# Swapping side chains in an antibody against a minor tail protein

The target, a minor tail protein or possibly one domain of it: MENTEETLFLVGDEVEVVWSDSMRIEWIGFRATVMPWPEGEEQYEDGLLQNWLKPAYNRPDGFGMSEFMWPTKNLIKVG

The starting antibody, as heavy and light variable domains: VH: QVQLLESGAVLARPGTSVKISCKASGFRIFFYPIHWVKQRPGQGLEWIGGNLASDDKTMYDPKFQGRVTITADTSTSTVFMELSSLRSEDTAVYYCARRDMSSFDYWGQGTLVTVSS VL: DIQMTQSPSSLSASVGDRVTITCKASQDISNVLSWYQQKPEKAPKSLIYYANHLADGVPSRFSGSGSGTDYTLTISSLQPEDFATYYCLQLYGSPYTFGGGTKVEIK

Folding the sequences together gives this model.
Amino acid sequence: MENTEETLFLVGDEVEVVWSDSMRIEWIGFRATVMPWPEGEEQYEDGLLQNWLKPAYNRPDGFGMSEFMWPTKNLIKVG
Amino acid sequence: QVQLLESGAVLARPGTSVKISCKASGFRIFFYPIHWVKQRPGQGLEWIGGNLASDDKTMYDPKFQGRVTITADTSTSTVFMELSSLRSEDTAVYYCARRDMSSFDYWGQGTLVTVSS
Amino acid sequence: DIQMTQSPSSLSASVGDRVTITCKASQDISNVLSWYQQKPEKAPKSLIYYANHLADGVPSRFSGSGSGTDYTLTISSLQPEDFATYYCLQLYGSPYTFGGGTKVEIK
């Protein structure tokens, strides 16, 4: 199924995590910026449209708060 | 189901190189960093380095810089670690592990490398 | 480099005991700390992530606490299957570092 029924976020949008389908529940309320989806990669995981997010925190090493994948249904646009 | 499957044990001579593979299933290595961890017999865990294919970013502990090369092949879902100029202290089990933000949440079964003259 | 000082290095305890293991970081690591259990000749297993969140499938007798530089793993009632070595790991700053480990032996 094409994800024409879900809210689309634009690159640069500020979003908030409002739910987690996994053990990463500590990030509910977390703020992030929508990044360009990597070219050539499927944007669906388990039938859910995913977003590539950069955390609001600026960390030097890149692995501590790396960009991460999160489903659209568990995000809201803020700001 | 997330799984990391490492290549088989290696017996190597000092001064040679070894290349270990870590094949991922149940997730895409493009989106999750894969790290490598060393454990000498009877010793603790030591971080070697990691790779995130989406950023084409590789980081190493300085103790291994210059001898270790970590690479990824997203088309085969496989990460490799090559360790060169092998020494006796390189005898260890080498684990690959997936990073999910604050933890290594899934680990390979480990690859024993034995370096003997 | 961020150093992780884990204590004790070993302990002996009886089934049913409360066991406490600590890790102290040389600087604030903002809860980017995880705990692992390793049994002999097996890969480590994730127990706790982000200082105090239980990994999937881990029994509720395990818990994590702490913040800043001081972190604790607690086993509320030790079971025979908890004989293992436990490690903390900081993933806050490269190079990433493990604690020295705590070997838990059944008395």

The site is mostly loops. One stretch runs from S22 and M23 through R24 into helical I25 and E26. Another brings W37, P38 and the acidic E41, E42 and E45 together with W52 and M69, which sit on strands. A further loop, from R59 to E67, carries D61 and F63.

Every structure and outcome here is computed, and none has been measured. Antibody residues are labelled heavy or light and numbered sequentially along each chain, while unlabelled residues belong to the target. Each candidate is made from, and compared with, the best so far, called the working design.

## Heavy F31 to S

The first candidate swaps F to S at heavy position 31, in CDR-H1, where the ring rests against W37, P38, E41, W52 and M69. Computed binding goes down, and the antibody has no reliable placement on the target. Serine is probably too small and polar to cover this largely hydrophobic patch.

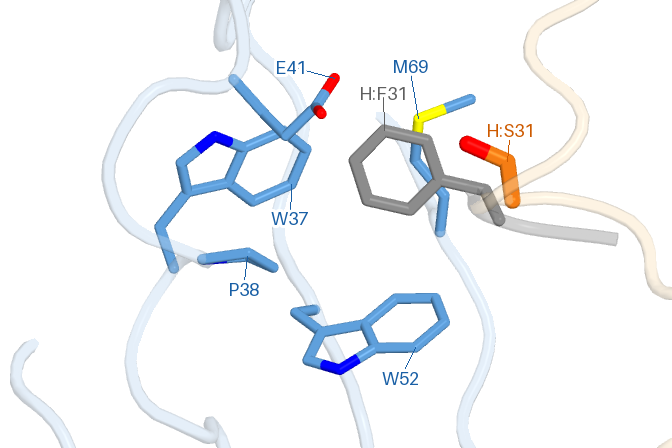
Heavy F31 to S, overlaid on the earlier pose near W37, P38, E41, W52 and M69, with the old side chain gray, the new one orange and the target blue. These views use one predicted model apiece and draw its polar contacts as dashes; the discussion ignores those that don't recur across predictions.

## Heavy S103 to D

Heavy S103, in CDR-H3, only grazes R24. With S to D at this position, predicted binding is essentially unchanged, and the swap is not kept. The aspartate does form a salt bridge with R24. Heavy D100 already pairs with that arginine, though, so another acid may barely repay the cost of shedding its water.

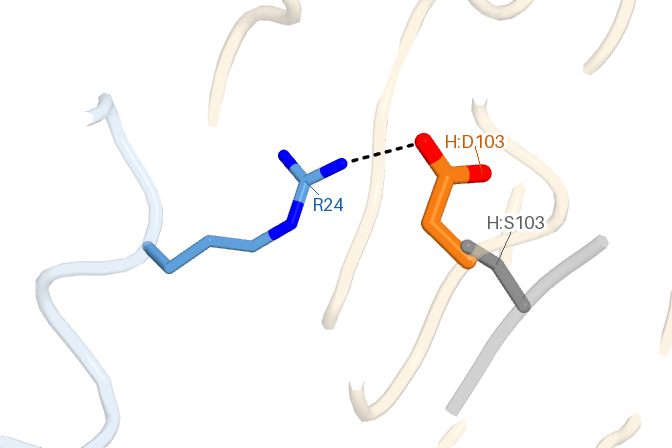
Heavy S103 to D beside target R24.

## Heavy N51 to Y and K57 to R, light Y50 to F

This candidate combines N to Y at heavy position 51, K to R at heavy 57 and Y to F at light 50. Heavy N51 brushes F63, heavy K57 lies against it, and light Y50 leans on E26. The set is predicted to be harmful, leaving no dependable pose. Added bulk near F63 or the lost hydroxyl could be responsible.

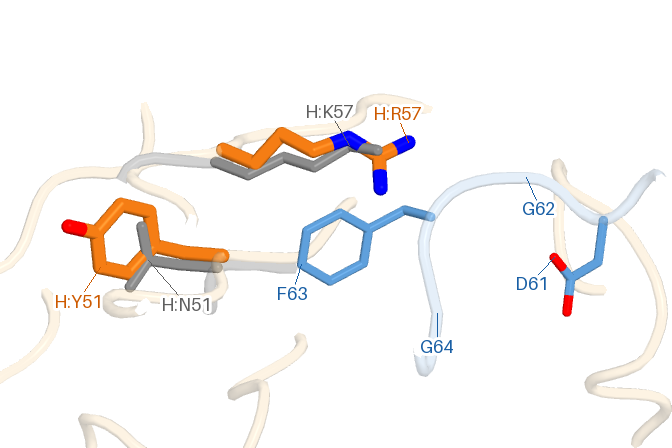
Heavy K57 to R and N51 to Y near target D61, G62, F63 and G64.

## Heavy F31 to L

Next comes F to L at heavy position 31, replacing the ring that meets W37, W52 and their neighbours. Predicted binding is reduced, and the placement is uncertain. Leucine is hydrophobic, yet it falls short as serine does, suggesting that this patch needs the breadth of a flat aromatic ring.

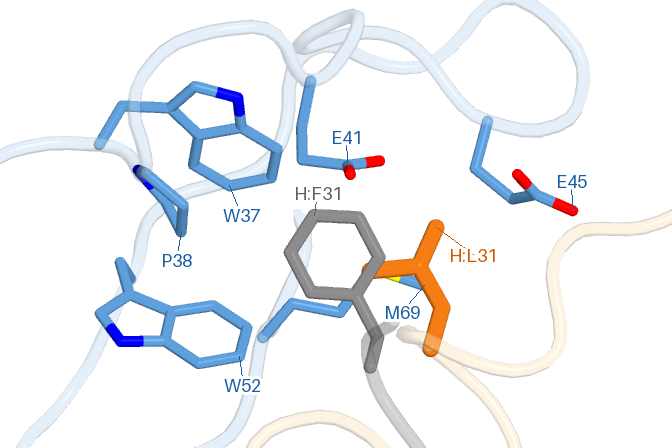
Heavy F31 to L among target W37, P38, E41, E45, W52 and M69.

## Heavy S102 to L

S to L at heavy position 102 replaces a CDR-H3 serine that just reaches E26. The swap is expected to hurt. No trustworthy pose emerges, but a branched, greasy side chain may fit poorly in a polar spot beside a glutamate.

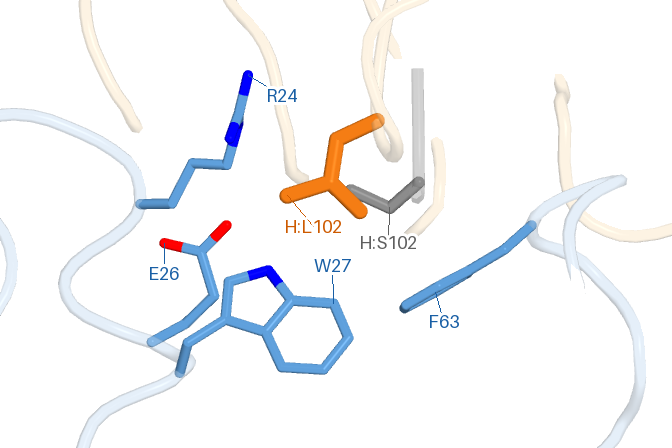
Heavy S102 to L near target R24, E26, W27 and F63.

## Light G93 to K

In CDR-L3, light G93 makes glancing contact with D61. Swapping G to K at this position sends computed binding up, and the candidate becomes the working design.

The lysine finds no steady partner. Elsewhere, heavy D55 settles against S66, and light Y49 loses its hydrogen bond to the R24 backbone. These contacts do not clearly explain the gain, although longer-range attraction to the acidic target could contribute.

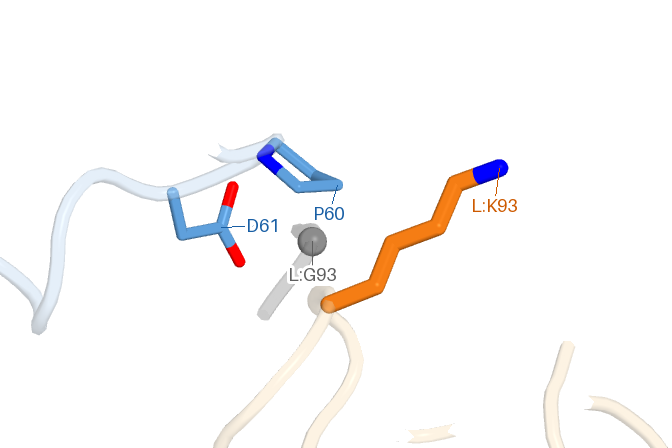
Light G93 to K near target P60 and D61.

## Heavy S102 to R and S103 to G

Here S to R at heavy position 102 comes with S to G at heavy 103. The former serine skims E26, while the latter now has no lasting contact. Computed binding goes down sharply, with no settled pose. Arginine and the earlier leucine both outsize serine, so room at heavy 102 may be limited, but the glycine could also loosen the loop.

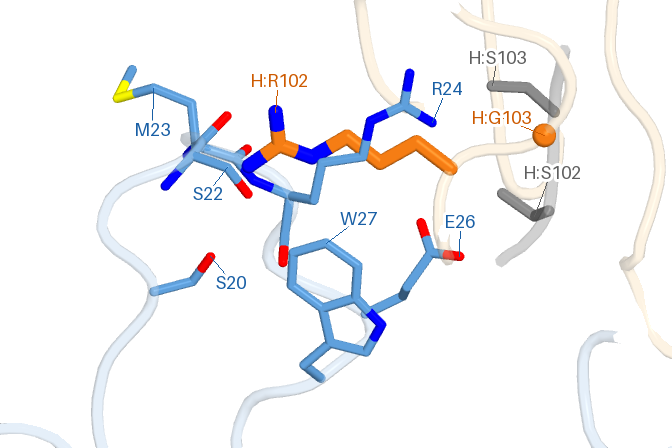
Heavy S102 to R and S103 to G, overlaid on the earlier pose near target S22, M23, R24, E26 and W27.

## Heavy F30 to S, light K93 to R

F to S at heavy position 30 removes a ring lying on P38 and E41, while K to R at light 93 changes a residue without a steady partner. Predicted binding is greatly reduced, and the pose is unresolved. Lost aromatic packing seems the likelier cause, since arginine preserves the charge, but neither swap is tested alone.

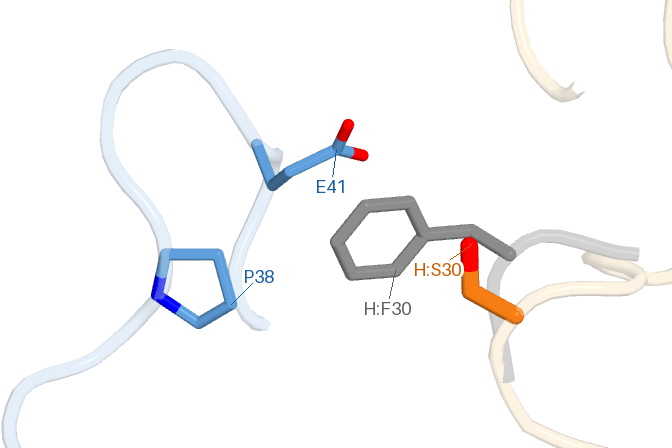
Heavy F30 to S beside target P38 and E41.

## Heavy M101 to L, light V32 to W and K93 to H

The swaps are M to L at heavy position 101, V to W at light 32 and K to H at light 93. Of the old residues, only heavy M101 holds a contact, with W27. The combination is expected to hurt and yields no convincing placement. Crowding by the tryptophan is one possible reason, and giving up lysine's charge is another.

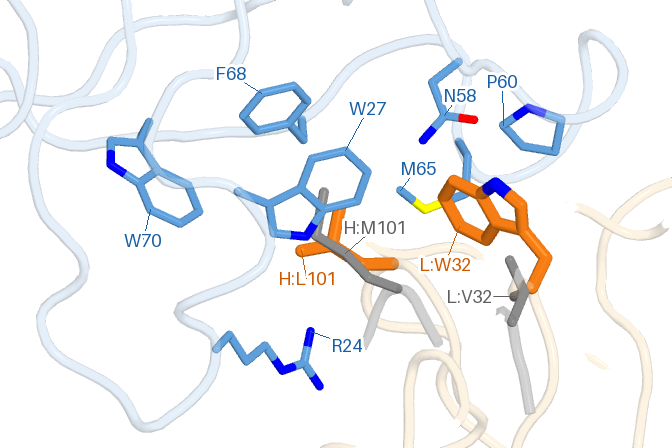
Heavy M101 to L and light V32 to W near target R24, W27, P60, M65 and F68.

## Heavy F31 to N, light Y49 to W and Y96 to H

F to N at heavy position 31 joins Y to W at light 49 and Y to H at light 96. Heavy F31 covers W37, E41, W52 and M69, while the tyrosines now only graze M23 and D61, respectively. This is predicted to be very harmful, and the pose is unreliable. Losing heavy F31 fits the earlier single swaps, though the light-chain changes may add to the damage.

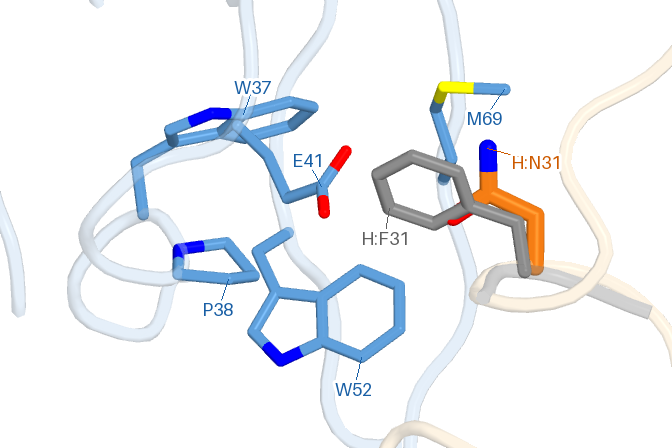
Heavy F31 to N, overlaid on the earlier pose near target W37, P38, E41, W52 and M69.

## Heavy D55 to N and M101 to F, light H53 to R

This candidate takes D to N at heavy position 55, M to F at heavy 101 and H to R at light 53. Heavy D55 hydrogen-bonds to S66 but sits near the like-charged E67. Heavy M101 touches W27, and light H53 rests on I25.

Computed binding goes down steeply, without a credible pose. Any relief of charge repulsion may be outweighed by fitting larger side chains against W27 and I25.

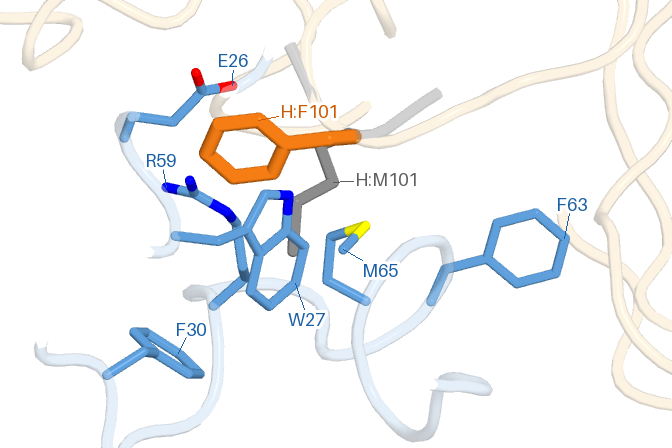
Heavy M101 to F near target E26, W27, F30, R59, F63 and M65.

## Heavy F31 to D and D55 to S, light Y96 to H

F to D at heavy position 31 is combined with D to S at heavy 55 and Y to H at light 96. The old residues meet the W37 and W52 patch, S66 and, faintly, D61. Predicted binding is much reduced, and the placement is again doubtful. Aspartate would remove the ring and bring negative charge near E41, a plausible cause that cannot be separated from the other swaps.

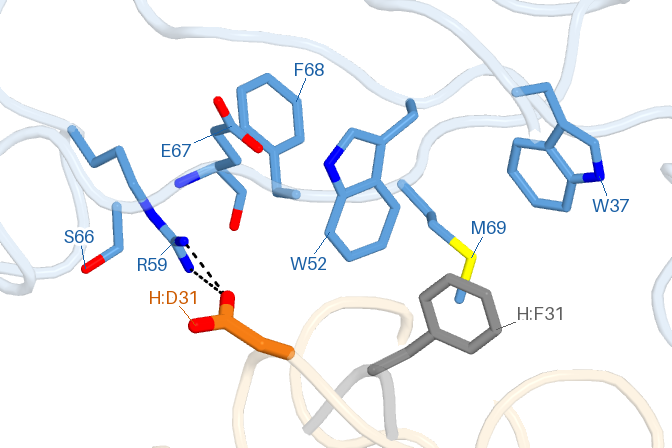
Heavy F31 to D with target W37, W52, S66, E67 and M69.

## Heavy R99 to Q, M101 to G and S103 to A

These swaps all lie in CDR-H3: R to Q at heavy position 99, M to G at 101 and S to A at 103. Heavy M101 lies on W27, and the other residues currently lack steady contacts. Predicted binding is greatly improved, making this the working design.

The new residues touch only lightly: heavy Q99 near D61 and F63, heavy G101 near M23, R24 and E26, and heavy A103 near M23. Their neighbours gain more. Heavy D100 hydrogen-bonds to S22 and the M23 backbone, and heavy H35 meets F63. A slimmer, more flexible loop may seat better, though no single swap can take the credit.

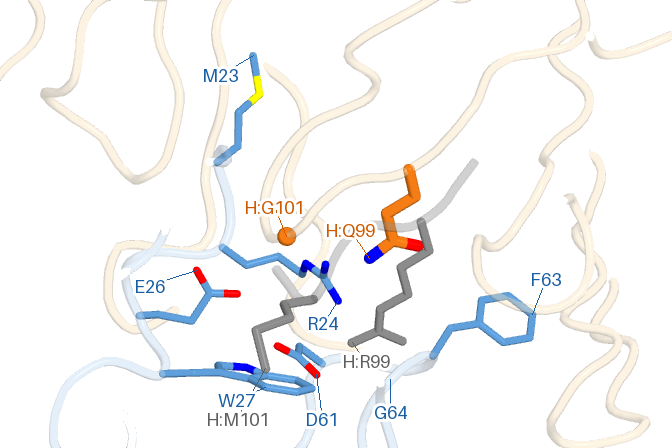
Heavy M101 to G and R99 to Q near target M23, R24, E26, W27, D61 and F63.

## Heavy P33 to K

Heavy P33, in CDR-H1, sits against F63. Swapping P to K here is predicted to be harmful, so the proline stays. The lysine keeps contact with F63 and forms a salt bridge with D61, but it also approaches the positive R59, and heavy H35 loses F63. Repulsion and disturbed packing probably outweigh the new pairing.

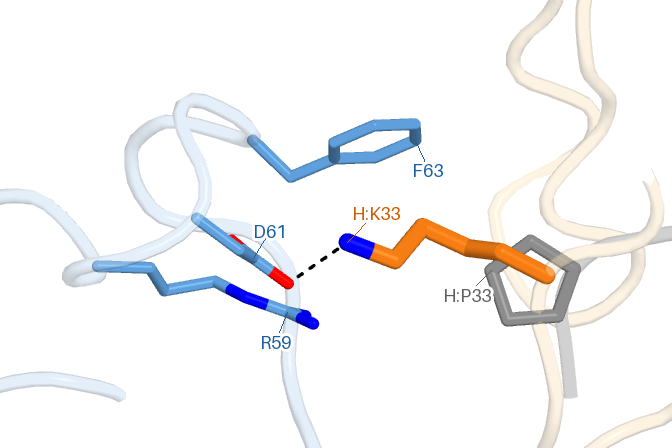
Heavy P33 to K beside target R59, D61 and F63.

## Heavy Y32 to Q, light Y96 to F

Y to Q at heavy position 32 accompanies Y to F at light 96. In the working design, heavy Y32 contacts M69 and light Y96 hydrogen-bonds to the D61 backbone. Together the swaps are expected to help, and both are kept.

Heavy Q32 has no steady contact, light F96 only brushes D61, and heavy D100 loses its salt bridge with R24. These losses leave the gain unexplained.

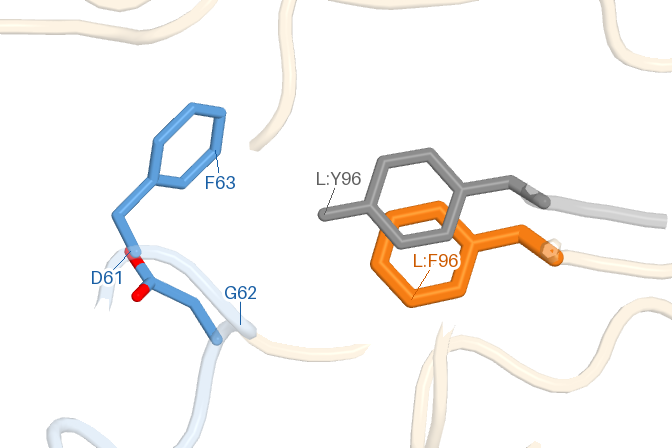
Light Y96 to F near target D61, G62 and F63.

## What this target wants

The best design overall carries heavy Q32, Q99, G101 and A103 with light K93 and F96. Its predicted binding is far better than the start's, and its interface is modelled with confidence.

Its sequences: VH: QVQLLESGAVLARPGTSVKISCKASGFRIFFQPIHWVKQRPGQGLEWIGGNLASDDKTMYDPKFQGRVTITADTSTSTVFMELSSLRSEDTAVYYCARQDGSAFDYWGQGTLVTVSS VL: DIQMTQSPSSLSASVGDRVTITCKASQDISNVLSWYQQKPEKAPKSLIYYANHLADGVPSRFSGSGSGTDYTLTISSLQPEDFATYYCLQLYKSPFTFGGGTKVEIK

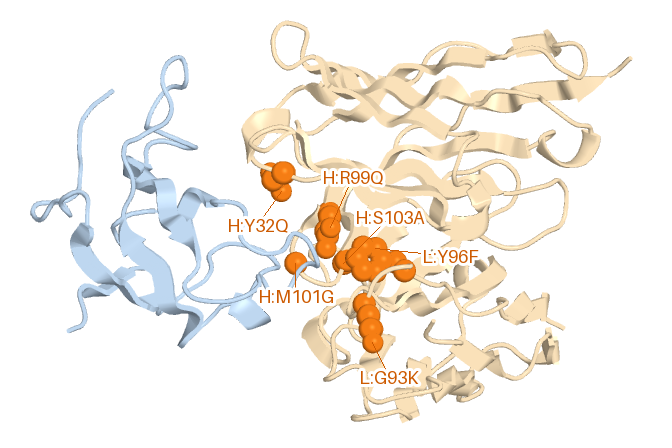
The final complex, with the target pale blue, the antibody pale orange and the changed side chains as orange spheres.

The predictions favor an aromatic ring at heavy 31 against W37, W52 and M69, and probably another at heavy 30 over P38. Beside them, heavy R28, never swapped, supplies positive charge for E41 and E45. F63 is surrounded by heavy P33, H35, L52, K57 and M59, with compact proline preferred to lysine at heavy 33.

Along S22 to E26, the models favor small residues at heavy 101 to 103. In that arrangement heavy D100 hydrogen-bonds to S22 and M23, and the heavy S102 backbone bonds to E26. Light Y49, Y50 and H53 lay their rings over I25 and its neighbours. Lysine is preferred to glycine at light 93, despite lacking a steady contact.

The predictions argue against removing the ring at heavy 31, enlarging heavy 102, or adding a salt bridge without checking nearby charges and the packing it might disturb.